An antibody against a Pacearchaeota DUF167 protein

A lysine on a helix of the target reached into the antibody's light chain, where it met a tryptophan, a threonine and a glutamate. The target was a DUF167 domain-containing protein from Candidatus Pacearchaeota, and the binder was an antibody Fv. The structures and binding effects described here were all computed rather than measured.

Target sequence: MKSDVVVKVKPGSIKRSIEHFGENRYLIKTDSINNDEINKDVLFMLSKYMGVPTTKLEFKSGISSNDKILQII

Starting antibody: VH: QVQLVQSGAEVKKPGASVKVSCKASGYTSTGLPLSWVRQAPGQGIEWMGWISPDNDYTNYAQKVQGRVTMTTDRSTSTAYMDLRSLRSDDTAVYYCARPRLIDDGTLDIDEYDFVWGQGTTVTVSS VL: DVVMTQSPLSLPVTLGQPASISCRSSQSDPDFPLSDFLNWFQQRPGQSPRRLIYKASNRASGVPDRFSGSGSGTDFTLKISRVEAEDVGFYYCMQWLHTPETFGGGTKVEIK

Folding the sequences together gives this model.
Amino acid sequence: MKSDVVVKVKPGSIKRSIEHFGENRYLIKTDSINNDEINKDVLFMLSKYMGVPTTKLEFKSGISSNDKILQII
Amino acid sequence: QVQLVQSGAEVKKPGASVKVSCKASGYTSTGLPLSWVRQAPGQGIEWMGWISPDNDYTNYAQKVQGRVTMTTDRSTSTAYMDLRSLRSDDTAVYYCARPRLIDDGTLDIDEYDFVWGQGTTVTVSS
Amino acid sequence: DVVMTQSPLSLPVTLGQPASISCRSSQSDPDFPLSDFLNWFQQRPGQSPRRLIYKASNRASGVPDRFSGSGSGTDFTLKISRVEAEDVGFYYCMQWLHTPETFGGGTKVEIK
Repeated sequence: MKSDVVVKVKPGSIKRSIEHFGENRYLIKTDSINNDEINKDVLFMLSKYMGVPTTKLEFKSGISSNDKILQII
Repeated sequence: QVQLVQSGAEVKKPGASVKVSCKASGYTSTGLPLSWVRQAPGQGIEWMGWISPDNDYTNYAQKVQGRVTMTTDRSTSTAYMDLRSLRSDDTAVYYCARPRLIDDGTLDIDEYDFVWGQGTTVTVSS
Repeated sequence: DVVMTQSPLSLPVTLGQPASISCRSSQSDPDFPLSDFLNWFQQRPGQSPRRLIYKASNRASGVPDRFSGSGSGTDFTLKISRVEAEDVGFYYCMQWLHTPETFGGGTKVEIK
């Protein structure tokens, strides 16, 4: 399995985007401010960038935080 | 700017195989999923499958399952689509496509787009 | 897979007249409005597809203002206010919310 996927979230952004910084580090901008919507956006955007189904992405930590760690299962 | 350059036209007989290549130029093509589609003469686009090179995932359309293999070679930034047991109804223009990035690393969710290869004509005839 | 149904499949149009193409999705999503993930593509003869409309109604850069998109829920429309000779070709809707991305069957626009 690959190493952890590290995500920084900027909620309430005007744009929606995902930027890759190498070594499984991402910055995700979302227009959502609701935690559940943010988490759905994170799964969606990682899936689209990485080409991995959302069902293969699992939160390790940070479900309620702008600093999240996921893993590919 | 990222460009996808495909191999040249092929003429094949039924039962043969064809391997179409798709080479990315520019830096930011690694790791992104790549799709293959085809368009038979006078018809619309048919999705064939996609490959995620960093995660070893492939997904093939049911109509071509068992006859197609999609691979990548990271050292040359080239993807391949190998279609076997060709039939006359496989005559089509084959395209590779990949999500467009801005600033060489950002996928814009609001203005989602593809970068397309120029197409490879495959003709299957007796 | 999400099925995108276009109509008409063939659209002969007189130069200077309007054209309208509809697209319907087999699915909706309670959390993500499909209109945010609905693109229209144009494919001129012998060329690769190009994006015309994104997010159902926004024209891509360089697309003439005679092209417009609309719709919500599962029903979407592409309109060309006055068809020009260069508009001949295939038009596709595409959804990219659900994997795999799926295209409509295409609408062939031709001058009659």

Residues are numbered sequentially along each chain, not by an antibody scheme. The light chain faced that lysine, target Lys48, along with target Lys40 and Phe44. Heavy-chain CDR-H3 ran beside the target strand from Arg16 to His20, while CDR-H1 and CDR-H2 covered target Tyr49 to Pro53. Each variant was made from the best design so far, called the template.

For the heavy-chain Asp108→Leu variant, predicted binding deteriorated. This CDR-H3 aspartate had formed a salt bridge with target Lys15, whereas leucine only grazed target Arg16 and Ser17. The mutation seems to have given up a charge pair for little packing in return.

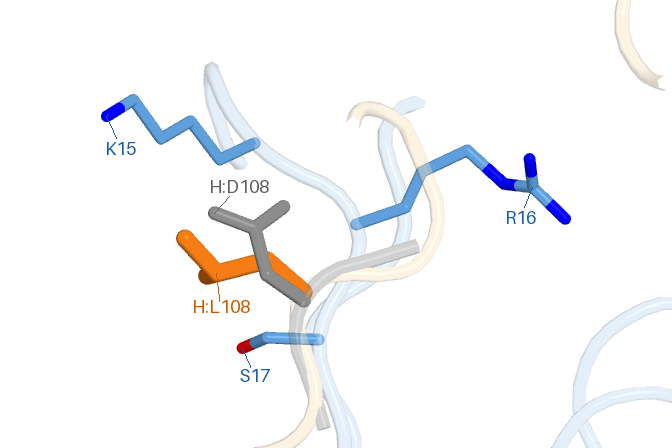
Heavy-chain Asp108→Leu, with the old side chain in gray, the new one in orange, and target Lys15, Arg16 and Ser17 in blue. The close-ups each come from a single predicted structure, whose polar contacts are dashed; the discussion ignores those that don't recur across predictions.

With heavy-chain Ile109→Glu engineered in, the antibody was predicted to be a looser partner. Isoleucine had rested against target Arg16 and Met45, pairing its backbone with the arginine's. Glutamate kept only the methionine contact, and a carboxylate probably suited that nonpolar neighbor poorly.

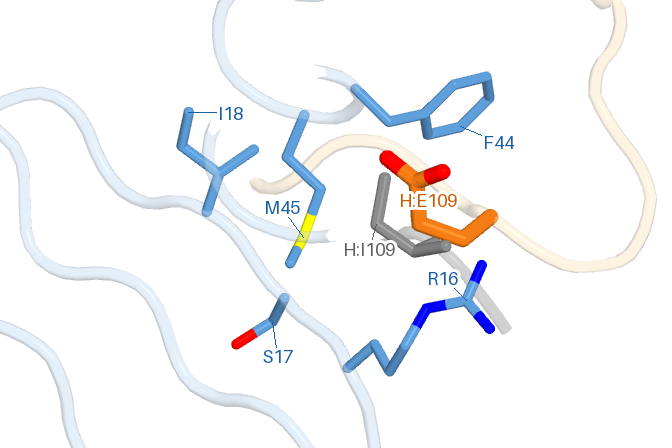
Heavy-chain Ile109→Glu near target Arg16, Phe44 and Met45.

Introduced into the template together, heavy-chain Ser52→Val and Asp110→Asn loosened computed binding. The serine had hydrogen-bonded to the backbone of target Met50, and the aspartate had formed a salt bridge with target Arg16. The pair removed a hydroxyl and a charge, but the complex could not be modelled reliably, and neither mutation could be blamed alone.

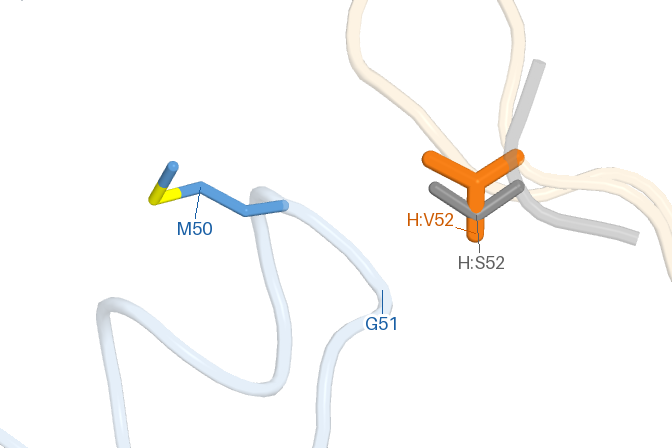
Heavy-chain Ser52→Val with target Met50 and Gly51.

Bearing heavy-chain Leu107→Phe, the antibody was predicted to bind far less strongly. Leucine had nestled against target Ile18 and Tyr49 and shared a backbone hydrogen bond with the former. A rigid ring may have been too bulky there, although no dependable structure emerged to confirm it.

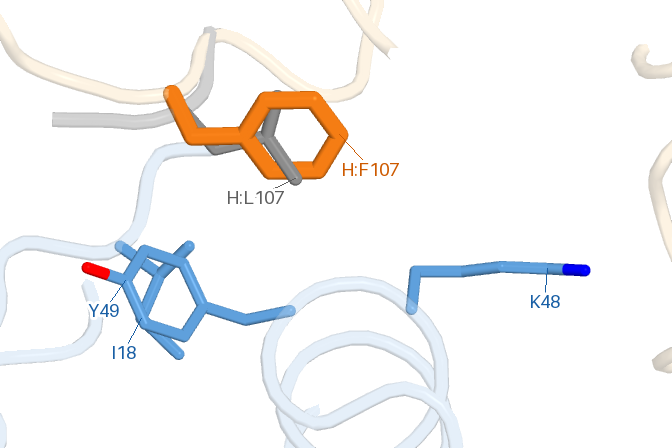
Heavy-chain Leu107→Phe with target Ile18, Lys48 and Tyr49.

For the variant combining heavy-chain Gly105→Asp and Ile109→Tyr, modelled binding declined. The glycine's backbone hydrogen bonds to target His20 and Tyr49 disappeared, and tyrosine lay against target Ile14 and Lys15 instead of Arg16 and Met45. The antibody shifted on the target, suggesting that the pair disturbed the alignment of loop and strand.

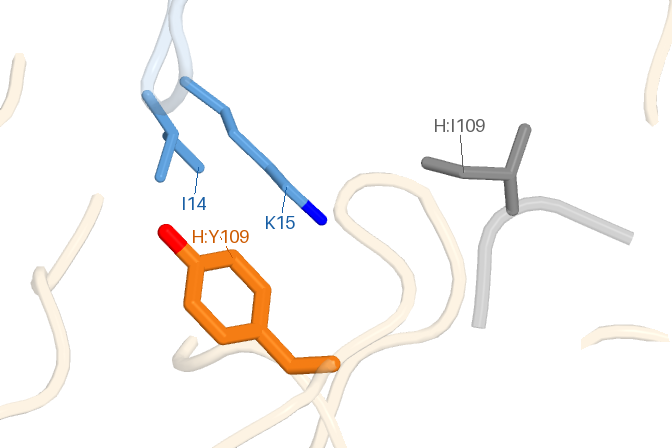
Heavy-chain Ile109→Tyr near target Ile14 and Lys15, with the old binder laid onto the new pose.

With heavy-chain Ile109→Arg and light-chain Phe32→Val built in, the target was expected to find the antibody a weaker partner. Arginine gained a salt bridge to target Asp41 but brought its positive charge close to target Arg16. In CDR-L1, valine lost the ring's contact with target Lys40, and neighboring light-chain Asp31 lost its salt bridge to that lysine. Either cost might have outweighed the gain.

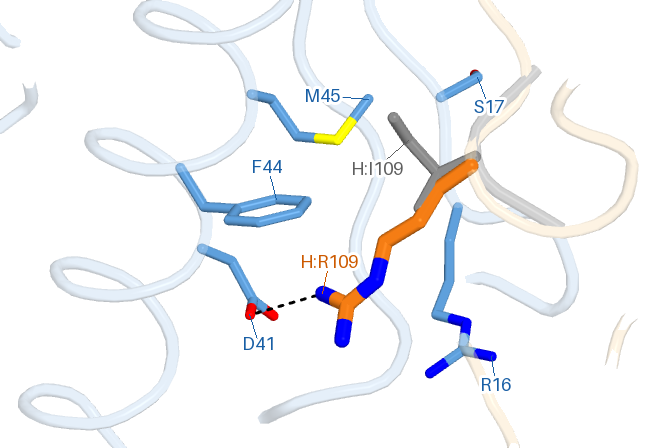
Heavy-chain Ile109→Arg among target Arg16, Asp41, Phe44 and Met45.

Engineered into the template, light-chain Trp96→Tyr tightened predicted binding. This CDR-L3 position kept its backbone hydrogen bond to target Lys48 but gave up packing against that lysine and target Phe44. Meanwhile heavy-chain Ile109 reached target Phe44, heavy-chain Glu111 paired with target Lys15, and light-chain Phe32 touched target Asp41. The smaller ring perhaps let the surrounding loops settle closer. This variant became the template.

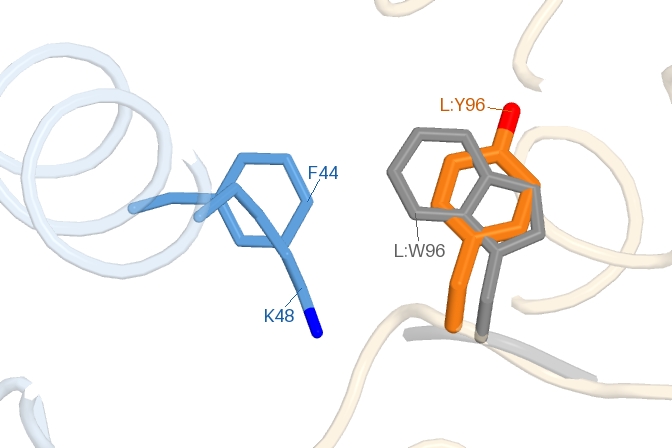
Light-chain Trp96→Tyr beside target Phe44 and Lys48.

Carrying heavy-chain Glu111→Tyr and light-chain Tyr96→Gln, the antibody was computed to bind much less strongly. The pair removed both the charge facing target Lys15 and the aromatic ring near target Lys48. Its placement on the target was too uncertain to show which loss mattered.

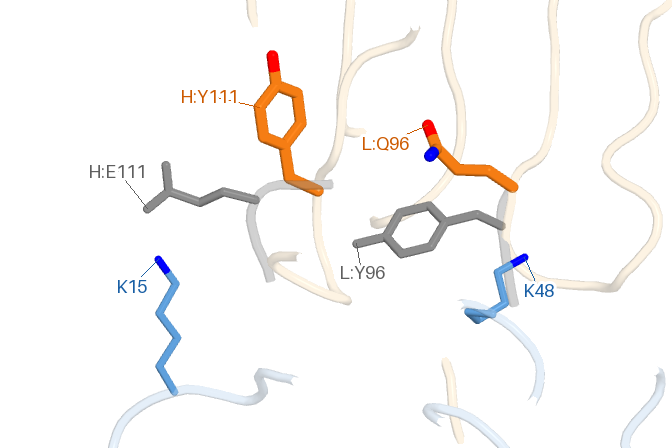
Light-chain Tyr96→Gln and heavy-chain Glu111→Tyr with target Lys15 and Lys48.

For the heavy-chain Leu32→Met variant, predicted binding improved. Both side chains leaned from CDR-H1 onto target Tyr49, so the contacts did not explain the gain, though flexible methionine may fit an aromatic face more closely. The mutation was carried forward.

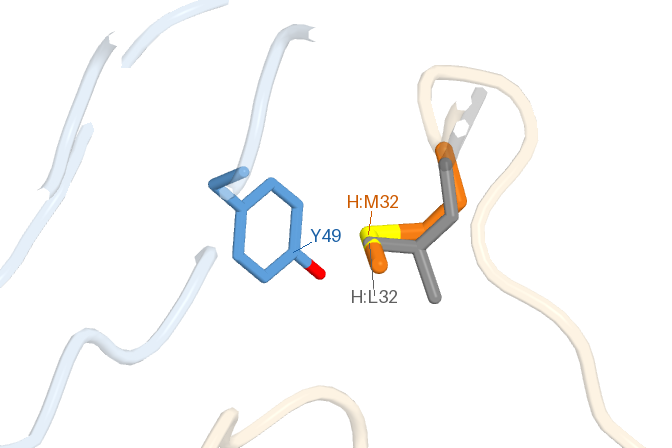
Heavy-chain Leu32→Met beside target Tyr49.

With light-chain Phe37→Tyr and Thr99→Met added, the antibody was modelled as a tighter partner. Tyrosine stayed against target Phe44 and added packing and a hydrogen bond with target Arg16, although light-chain Asp36 lost its salt bridge to that arginine. Methionine exchanged threonine's hydrogen bond to target Lys48 for contact with target Gly51, whose lack of a side chain leaves the backbone accessible. Either mutation could have supplied the benefit, and both joined the template.

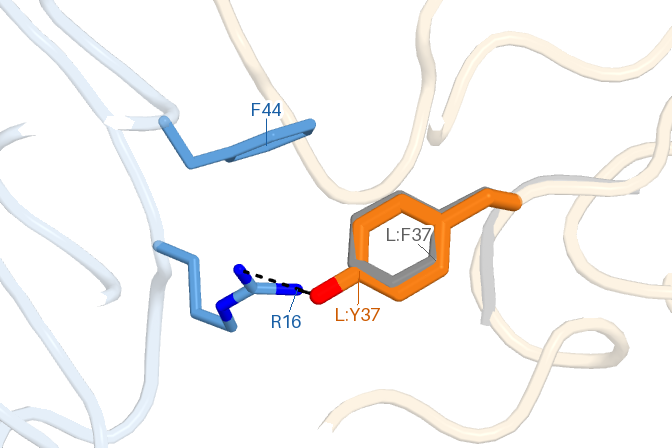
Light-chain Phe37→Tyr with target Arg16 and Phe44.

Placed in this template, heavy-chain Leu101→Ile and light-chain Glu101→Trp greatly loosened predicted binding. The heavy-chain position only skimmed target Tyr49 before and after. The light-chain glutamate, however, had held a salt bridge with target Lys48, which tryptophan hardly reached. That loss looked the likelier cause, though the pairing left it unproven.

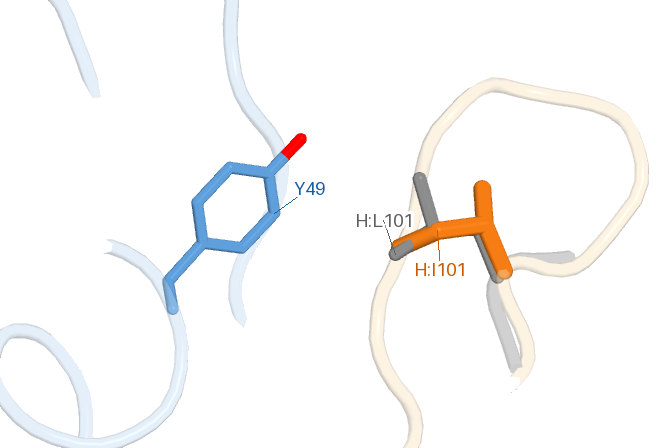
Heavy-chain Leu101→Ile near target Tyr49.

Bearing light-chain Glu101→Ala alone, the antibody was expected to bind far more weakly. Alanine made no lasting contact, and the heavy chain rearranged, losing contacts at target Met50 and Gly51 while finding others at target His20, Asn24 and Tyr49. The salt bridge to target Lys48 therefore appeared to help position the whole antibody.

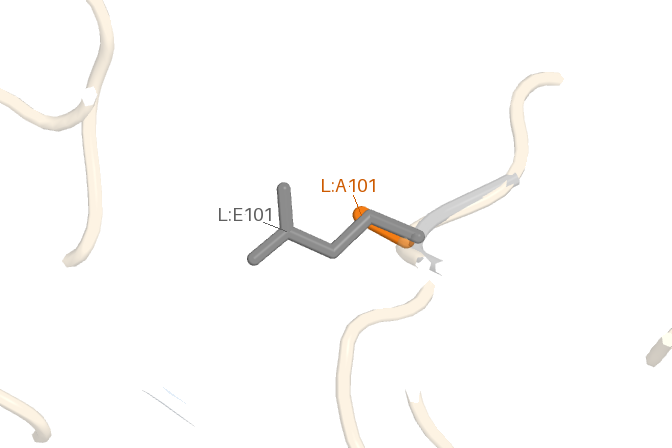
Light-chain Glu101→Ala, with the old binder laid onto the new pose and no target residue close enough to draw.

For the variant with heavy-chain Tyr57→Lys and Gly105→Asp, computed binding stayed about the same. Lysine lost the tyrosine's packing against target Pro53 and Lys56, and nearby CDR-H2 hydrogen bonds to target Met50 vanished. Aspartate paired its backbone with target His20 but sat near the like charge of target Glu19. Gains and losses may have cancelled, and the template was retained.

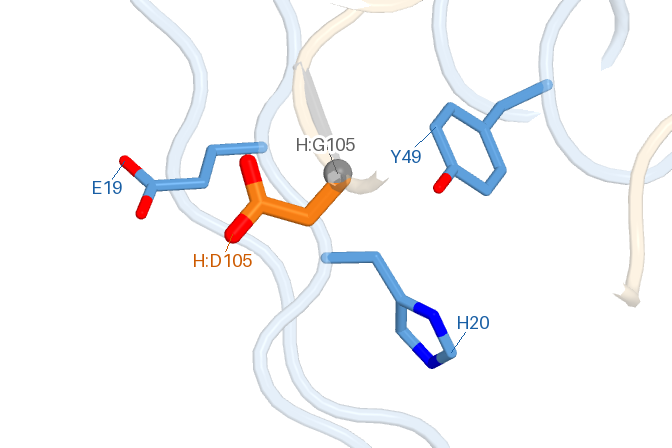
Heavy-chain Gly105→Asp with target Glu19, His20 and Tyr49.

With heavy-chain Ser52→Thr and light-chain Phe32→Tyr engineered in, the antibody was predicted to be a roughly unchanged partner. Threonine still touched target Gly51 but lacked serine's hydrogen bond to target Met50. Tyrosine traded packing against target Lys40 for a hydrogen bond to target Asp41, possibly compensating. Neither mutation was kept.

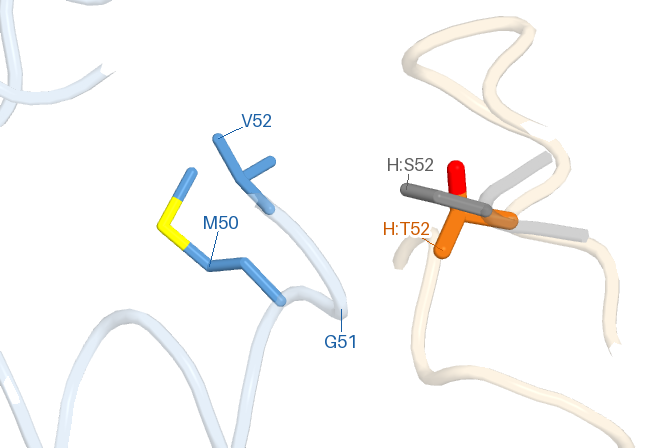
Heavy-chain Ser52→Thr beside target Met50, Gly51 and Val52.

Built into the template, heavy-chain Ser52→Leu and light-chain Asp31→Glu weakened modelled binding. Glutamate preserved the salt bridge with target Lys40. Leucine lost the hydrogen bond to target Met50, while heavy-chain Trp50 and Asn55 also lost contacts along that stretch. Crowding in CDR-H2 was a plausible cause, although the leucine was not tested alone.

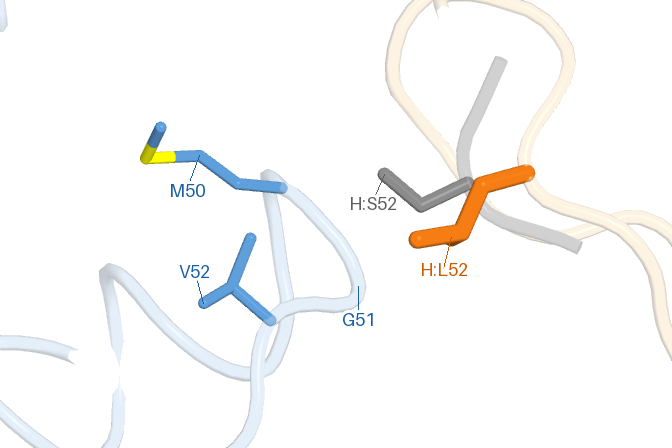
Heavy-chain Ser52→Leu beside target Met50, Gly51 and Val52.

The best design overall carried heavy-chain Leu32→Met with light-chain Phe37→Tyr, Trp96→Tyr and Thr99→Met. It was predicted to bind far better than the starting antibody, through a confidently modelled interface.

Final antibody: VH: QVQLVQSGAEVKKPGASVKVSCKASGYTSTGMPLSWVRQAPGQGIEWMGWISPDNDYTNYAQKVQGRVTMTTDRSTSTAYMDLRSLRSDDTAVYYCARPRLIDDGTLDIDEYDFVWGQGTTVTVSS VL: DVVMTQSPLSLPVTLGQPASISCRSSQSDPDFPLSDYLNWFQQRPGQSPRRLIYKASNRASGVPDRFSGSGSGTDFTLKISRVEAEDVGFYYCMQYLHMPETFGGGTKVEIK

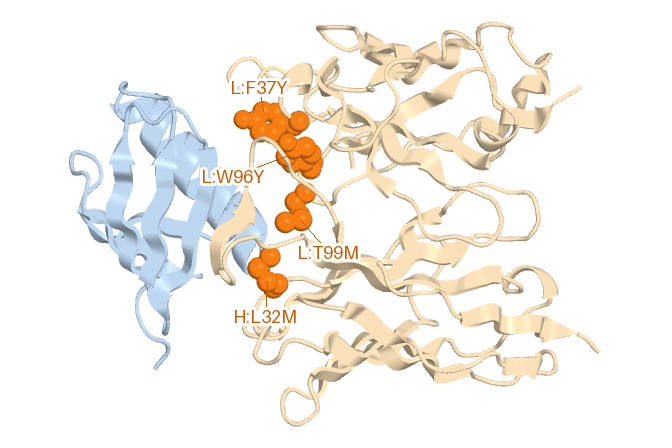
The final complex, with the target in pale blue, the antibody in pale orange and the mutated side chains as orange spheres.

Against this target, the predictions favored acidic side chains opposite lysines, above all light-chain Glu101 at target Lys48, and also heavy-chain Asp108, which initially paired with target Lys15. Along the target strand, they favored aliphatic heavy-chain Leu107 and Ile109, which combined backbone hydrogen bonds with packing against the helix. They preferred methionine at heavy-chain 32 against target Tyr49, tyrosine over tryptophan at light-chain 96, and light-chain Tyr37 and Met99 as a pair.

The clearest things to avoid were removing either of those acids, putting phenylalanine at heavy-chain 107, and putting glutamate at heavy-chain 109. Paired mutations argued more tentatively against arginine or tyrosine at heavy-chain 109, and for a small hydroxyl-bearing side chain at heavy-chain 52, rather than valine or leucine, beside the backbone of target Met50 and Gly51.